Scientist: The target is a PUA domain-containing protein from Halobacteria, possibly just one domain of it: MTDADERDRRQLRTVADYQFGRGAGAALFPEAEALRIDRTSSGRPSQVHADAGRVVTYAVDGRFTLGVEGGRRLLAALDPPAYRVVVGEESEPFVRDGKNAFAKFVRDVDPRIRPGDEVVVVDESDALLAVGRAELSADAMADFGTGMAVKVRSGHAGPA

The starting design is an 87-residue minibinder: SPYRADVEAAGRESLEELRASGKPPTEDSIILSIVKFLVKRLPEVEKSKLEFVVMQVVDDVDPRGMTLRQQLEEQARRIIRELDALQ

The predicted pose of the binder on its target:
């Protein structure tokens, strides 16, 4: 694990802006923050960590998957409905515990979500519950009575 | 576990129902069957809690290489653990 230099930060921000839109790179990888990078044996970045936790991981397709800290940063930077899957209060304790989000319990969703997208799962007050991968499109989430909407990678425990 | 006997019985009832249907089981048919019998046997547990646990467990168990009995028995074990853990 090594400290991120300026070249690393520019590359990371470029990928984030492409994946999540303008401003995502600056939100995920602030200039003044100490970030640490895990690398593959070939030297390519694999994971990015902040003091607060994992921000992102490079997936095999060259896009990011989100850690909880990455999800927190995106949620703060991107306006609703961007990348959000909204669930009802009955889902909250399960999703915070890392259980998947199911279409039956989705209350609202970013209409641009497609299967495979990295998303944040939020409650109806836009509070972070989890990060994960969308398994259904936004339209499919709205139409289905059953099925997994989000495969949760990590839940956010929330305030004590 | 206060849930064991009821969950195991629900699993056996689901196995009987799914075999009698004459159709190959799907994830949806398995979920609906298990939830139906759990709601009857565990009226003190909120239906949405039972639904969430069953959906999670059915999604997590890989059915490849299992008989329907083996699948339902593994799912019952996991449901018991999840209900115990989420009290």
């Amino acid at each position: 694990m090594t400290d991120a230099d300026e070249r690393d930060r520019r590359q990371l921000r470029t990928v984030a802006d492409y994946q999540f839109g303008r401003g995502a790179g600056a939100a995920l990888f602030p200039e003044a923050e100490a970030l640490r990078i895990d690398r593959t044996s070939s030297g390519r970045p694999s994971q990015v960590h902040a003091d607060a936790g994992r921000v992102v991981t490079y997936a095999v397709d060259g896009r990011f998957t989100l850690g909880v800290e990455g999800g927190r940063r995106l949620l703060a930077a991107l306006d609703p409905p961007a990348y959000r899957v909204v669930v009802g209060e009955e889902s909250e304790p399960f999703v915070r515990d890392g259980k998947n989000a199911f279409a039956k319990f989705v209350r609202d969703v970013d209409p641009r979500i497609r299967p495979g997208d990295e998303v944040v799962v939020v409650d109806e007050s836009d509070a972070l519950l989890a990060v994960g991968r969308a398994e259904l499109s936004a339209d499919a989430m709205a139409d289905f009575g059953t099925g997994m909407a989000v495969k949760v990678r990590s839940g956010h425990a929330g305030p004590a | 576990s206060p849930y064991r006997a009821d969950v195991e019985a629900a699993g056996r009832e689901s196995l009987e129902e799914l075999r009698a249907s004459g159709k190959p089981p799907t994830e949806d048919s398995i979920i609906l069957s298990i939830v139906k019998f759990l709601v009857k046997r565990l009226p003190e547990v909120e239906k949405s809690k039972l639904e969430f646990v069953v959906m999670q467990v059915v999604d997590d168990v890989d059915p490849r290489g299992m008989t329907l009995r083996q699948q339902l028995e593994e799912q019952a074990r996991r449901i018991i653990r999840e209900l115990d853990a989420l009290q």

Where do they meet?

Colleague: The target site combines helical residues Glu90, Ser91 and Phe94 with loop residues Lys99, Asn100, Phe102, Lys104, Phe105 and Gly145 through Met148. The binder lays helix 3 across the three phenylalanines, while helix 4 reaches target Phe94 and Lys99. All structures and outcomes here are computed, not measured.

Scientist: Does the binder gain or lose affinity with aspartate in place of Met55?

Colleague: It loses predicted affinity. Met55, on helix 3, rests against target Phe102, whereas the variant has no reliable placement. A short, charged side chain probably suits that aromatic surface poorly.

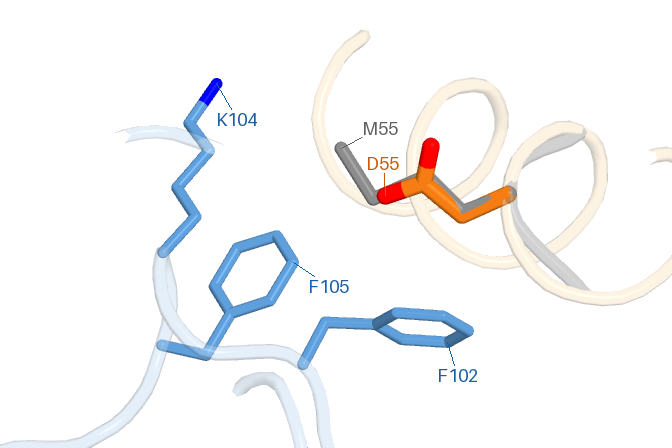
Aspartate in place of Met55, overlaid on the earlier pose, with the old side chain gray, the new one orange, and target Phe102, Lys104 and Phe105 blue. Here and below, any dashes link polar atoms that lie close in one sampled model; a bond that most other predictions lack is treated as absent in the text.

Scientist: Would a variant with isoleucine in place of Glu51 outcompete the starting design?

Colleague: No, it is predicted to lose. Glu51, on helix 3, forms a salt bridge with target Lys104. Isoleucine cannot supply that charge pairing, and the variant's pose is uncertain.

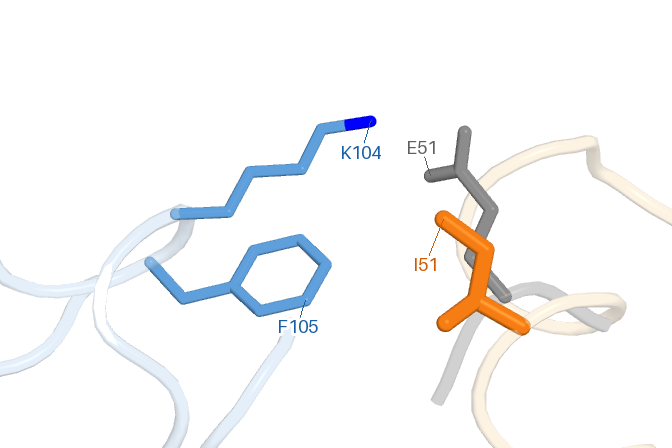
Isoleucine in place of Glu51, overlaid on the earlier pose beside target Lys104 and Phe105.

Scientist: Gain, loss or no change from glutamine in place of Glu51?

Colleague: A predicted loss, again without a dependable pose. Glutamine keeps roughly glutamate's shape, which suggests that the negative charge is what matters opposite target Lys104.

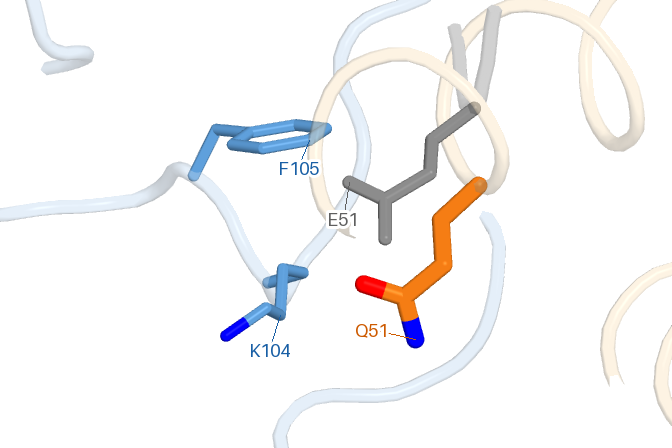
Glutamine in place of Glu51, with target Lys104 and Phe105.

Scientist: Does glutamine in place of Arg78 do anything to binding?

Colleague: Yes, it weakens predicted binding and leaves the docking uncertain. Arg78, on helix 4, has no consistent contact with the target, so the contacts don't explain this.

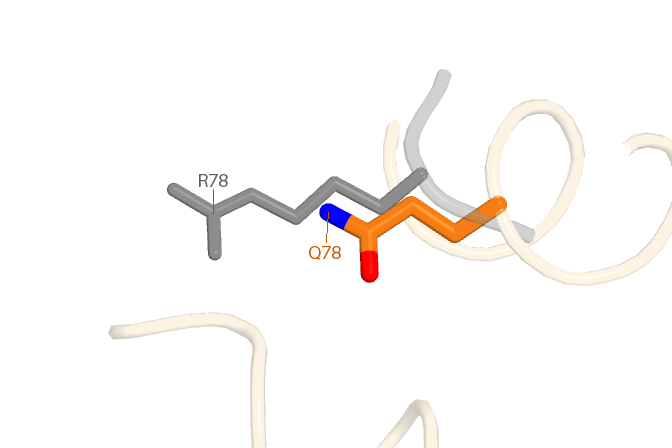
Glutamine in place of Arg78, with no target residue close enough to draw.

Scientist: Is histidine in place of Asp59 an improvement?

Colleague: Yes, a large predicted improvement, making this the best design so far. Asp59, on helix 3, lies against target Met148. Histidine keeps that contact, adds target Phe102 and Gly147, and hydrogen-bonds to the backbone of Thr146. Binder Ile31 and Met55 also now reach that threonine, and Met55 meets target Phe105. A ring that can both pack and hydrogen-bond seems well suited to this loop.

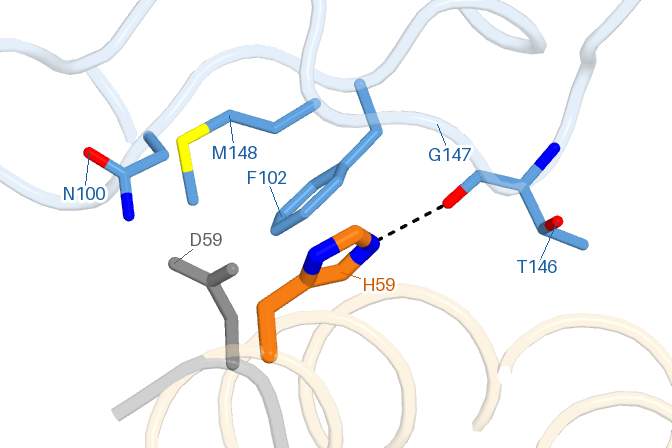
Histidine in place of Asp59, with target Phe102, Thr146, Gly147 and Met148.

Scientist: Does that design gain or lose affinity with tyrosine in place of Met55, lysine in place of Gln56 and glutamate in place of His59?

Colleague: It loses a great deal of predicted affinity. These helix 3 residues all touch target Phe102, and Gln56 also contacts target Lys99 and bonds to the Asn100 backbone. The variant cannot be placed reliably. Crowding or misplaced charge could be responsible, but no edit can be singled out.

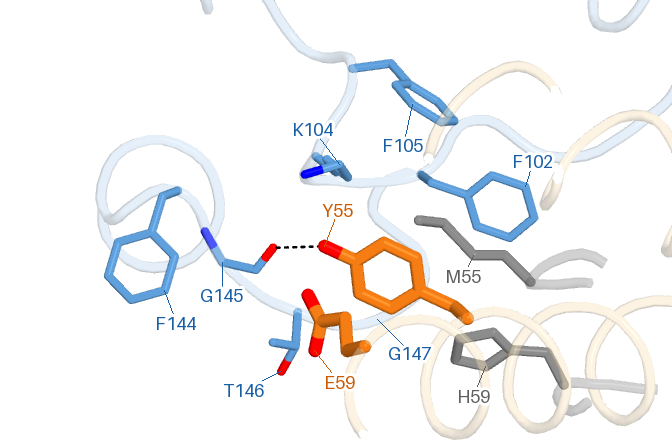
Tyrosine in place of Met55 and glutamate in place of His59, with target Phe102, Phe105 and Thr146.

Scientist: Would alanine in place of Lys40, isoleucine in place of Phe52 and asparagine in place of Gln56 outcompete the best design so far?

Colleague: Plausibly not; they are evenly matched in the predictions, so these edits are dropped. Position 40, on helix 2, makes no lasting target contact either way. On helix 3, Ile52 keeps target Phe94 and Phe105 but trades Ser91, Lys99 and Phe102 for Glu90, while Asn56 preserves glutamine's contacts. Binder Met55 lets go of target Lys104, and binder His59 of target Gly147.

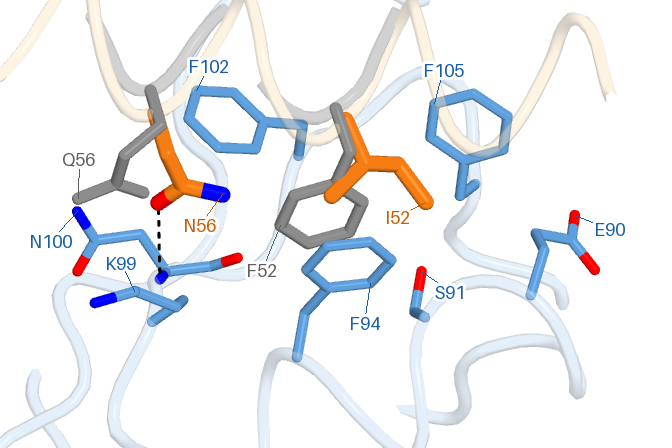
Isoleucine in place of Phe52 and asparagine in place of Gln56, with target Phe94, Asn100, Phe102 and Phe105.

Scientist: Gain, loss or no change from asparagine in place of Ser48, phenylalanine in place of Lys49 and glutamine in place of Glu82?

Colleague: A large predicted loss, with no trustworthy pose. Beforehand, helix 3's Ser48 sits against target Glu90 and Phe105, and its Lys49 grazes target Phe94. Helix 4's Glu82 forms a salt bridge with target Lys99. Removing that charge may contribute, though the edits aren't separated.

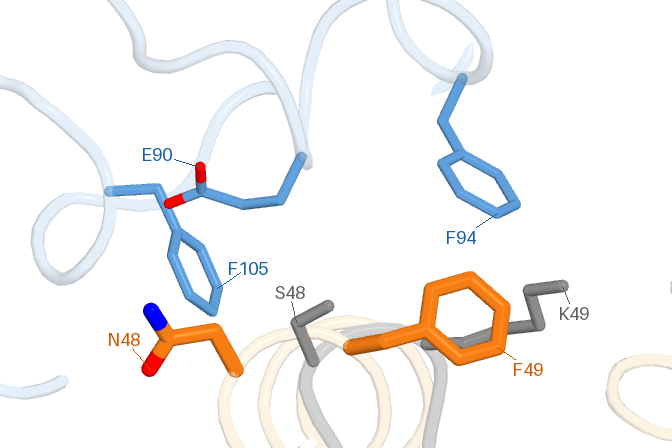
Asparagine in place of Ser48 and phenylalanine in place of Lys49, with target Glu90, Phe94 and Phe105.

Scientist: Does alanine in place of Gly11 affect binding at all?

Colleague: Not really; it is predicted to be neutral and isn't kept. Alanine generally favors helices, but neither residue engages the target from this spot on helix 1.

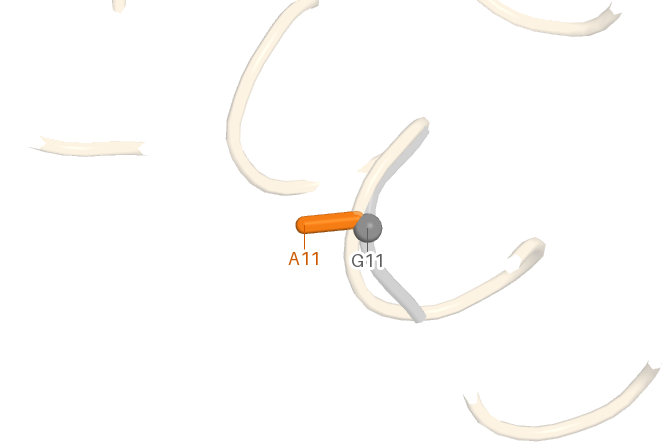
Alanine in place of Gly11, with no target residue near enough to show.

Scientist: Is a variant with methionine in place of Lys49, phenylalanine in place of Met55 and asparagine in place of His59 an improvement?

Colleague: No, it's a large predicted step backward. Lys49 only brushes target Phe94, but Met55 fits among target Phe102, Lys104, Phe105 and Thr146, with binder His59 alongside. A rigid ring at 55 or a smaller residue at 59 might spoil that fit, though the uncertain pose and combined edits leave the cause open.

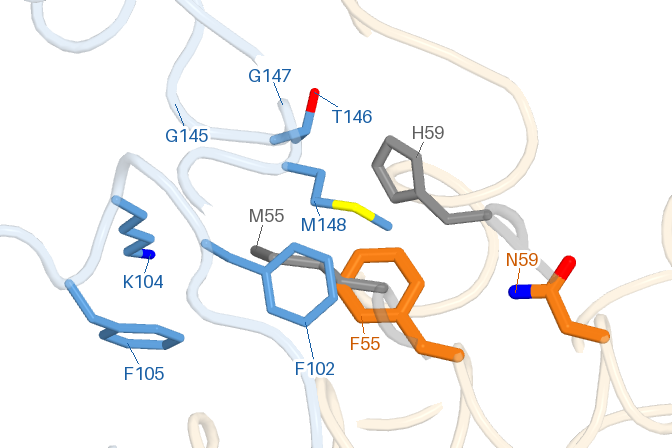
Phenylalanine in place of Met55 and asparagine in place of His59, overlaid on the earlier pose near target Phe102, Phe105, Thr146 and Met148.

Scientist: Is affinity gained or lost with tyrosine in place of Phe52, phenylalanine in place of His59 and histidine in place of Asp60?

Colleague: Predicted affinity falls sharply. Tyr52 keeps the aromatic contacts, leaves target Lys99 and bonds to the target's Asn100 backbone. Phe59 packs against the target loop without bonding to Thr146, and His60, also on helix 3, loses aspartate's faint touch on target Asn100. The blame can't be divided, but a new hydrogen bond evidently guarantees nothing.

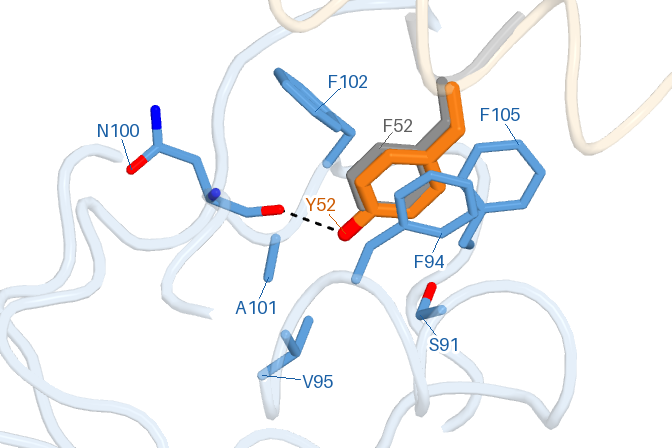
Tyrosine in place of Phe52, with target Ser91, Phe94, Asn100, Phe102 and Phe105.

Scientist: Would glutamine in place of Phe52 outcompete the best design so far?

Colleague: No, it is expected to lose. Glutamine hydrogen-bonds to target Ser91 and retains Phe94 and Phe105, but gives up Lys99 and Phe102. Binder His59 also loses target Gly147. This aromatic patch probably prefers a hydrophobic partner.

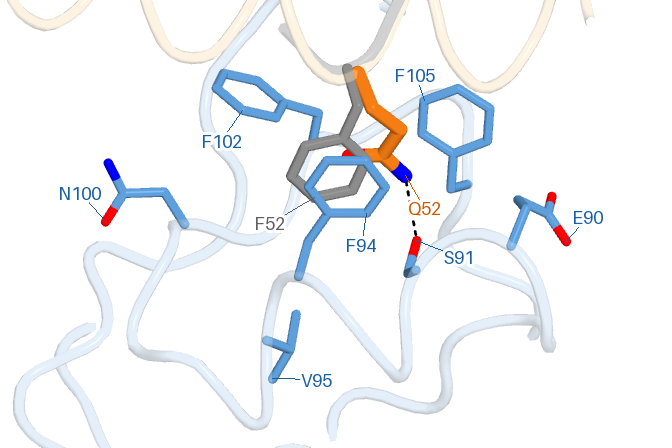
Glutamine in place of Phe52, with target Ser91, Phe94, Phe102 and Phe105.

Scientist: Gain, loss or no change from asparagine in place of Gln56 alone?

Colleague: A large computed loss. The shorter amide keeps target Phe102 and the Asn100 backbone bond, and adds a bond to Asn100's side chain, but no longer reaches Lys99. Binder Met55 also loses target Lys104. Since the earlier combination containing this edit comes out level, its effect seems to depend on the surrounding residues.

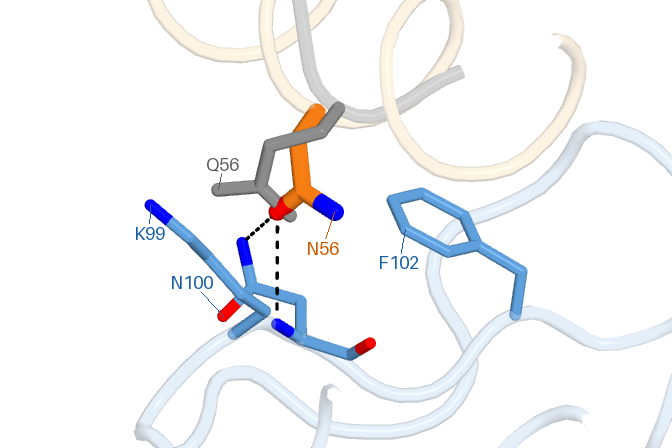
Asparagine in place of Gln56, with target Lys99, Asn100 and Phe102.

Scientist: Do histidine in place of Asp28, serine in place of Glu51 and asparagine in place of Glu82 do anything to binding?

Colleague: Yes, they greatly weaken it in the prediction. His28, on helix 2, keeps aspartate's hydrogen bond to target Thr146. Both salt bridges disappear, however: Ser51 only skims target Lys104 and Phe105, and Asn82 hardly reaches target Lys99. Lost charge pairing is a likely cause, consistent with the single edits at 51.

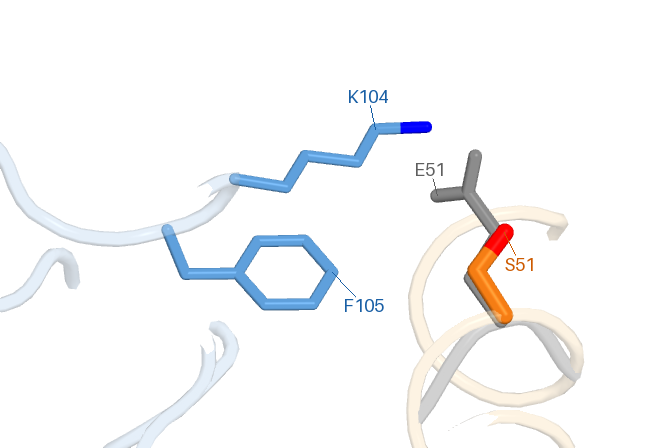
Serine in place of Glu51, with target Lys104 and Phe105.

Scientist: Is phenylalanine in place of His59, by itself, an improvement?

Colleague: No, it's a predicted step backward. Phenylalanine covers target Phe102, Thr146, Gly147 and Met148, but cannot make histidine's bond to the Thr146 backbone. That suggests a ring alone supplies only part of what this position needs.

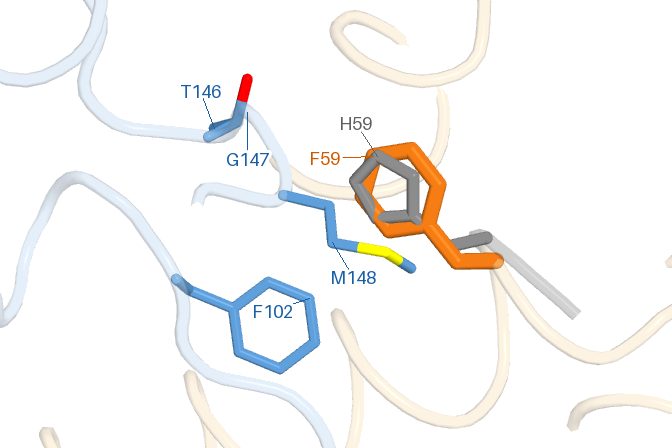
Phenylalanine in place of His59, with target Phe102, Thr146, Gly147 and Met148.

Scientist: Does the binder gain or lose affinity with glutamate in place of Asp28, isoleucine in place of Phe52 and asparagine in place of Gln56?

Colleague: It gains predicted affinity, and all three edits are kept. Glu28 exchanges the hydrogen bond to target Thr146 for a glancing contact. Ile52 again sits against target Glu90, Phe94 and Phe105. Asn56 bonds to both backbone and side chain of target Asn100, keeping Phe102 but leaving Lys99, and binder Met55 loses target Lys104. The contacts don't readily explain the gain, since Asn56 has the same partners in its unfavorable single variant. The edits may work only in combination.

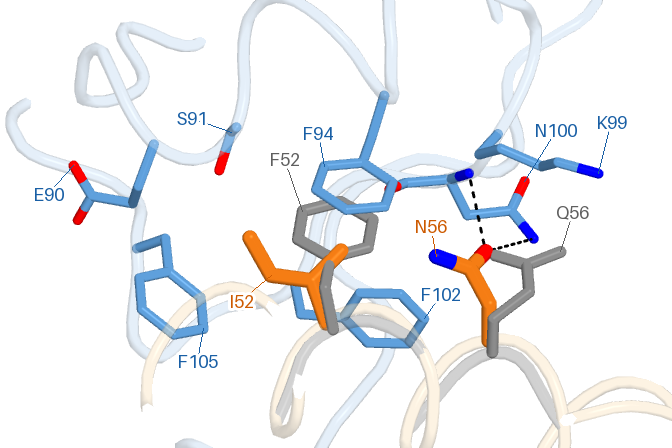
Isoleucine in place of Phe52 and asparagine in place of Gln56, with target Glu90, Phe94, Asn100, Phe102 and Phe105.

Scientist: Which design is best overall?

Colleague: That one, carrying Glu28, Ile52, Asn56 and His59. Its interface is confidently modelled, and it is predicted to bind far better than the start: SPYRADVEAAGRESLEELRASGKPPTEESIILSIVKFLVKRLPEVEKSKLEIVVMNVVHDVDPRGMTLRQQLEEQARRIIRELDALQ

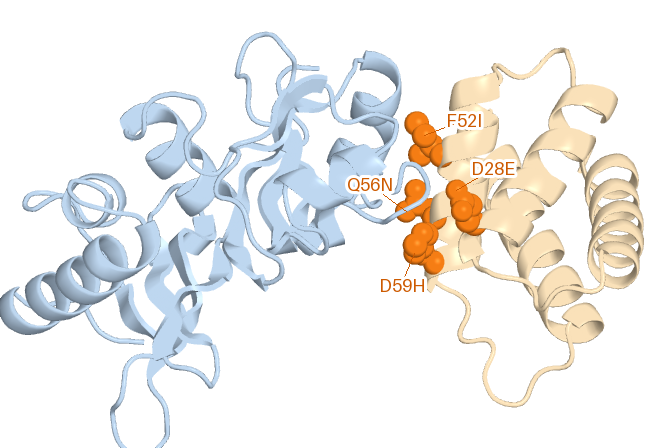
The final complex, with the target pale blue, the binder pale orange and side chains that differ from the start as orange spheres.

Scientist: So what does this target want from a binder?

Colleague: The predictions favor a helix presenting hydrophobic side chains to target Phe94, Phe102 and Phe105. On the binder, that means flexible Met55 and either phenylalanine or, in the final combination, isoleucine at 52, supported by Val53 and helix 4's Leu86. They favor histidine at 59, which both packs and bonds to the target's Thr146 backbone, and an amide at 56 facing target Asn100. Binder Glu51 should stay charged opposite target Lys104, and probably Glu82 opposite target Lys99, though that evidence comes only from combined edits.

They disfavor aspartate at 55, glutamine at 52, phenylalanine at 59, removing the charge at 51, and shortening Gln56 on its own. Aromatic residues at 55 appear only in losing combinations, so they remain suspect. Even binder Arg78, with no regular partner on the target, is better kept than changed to glutamine.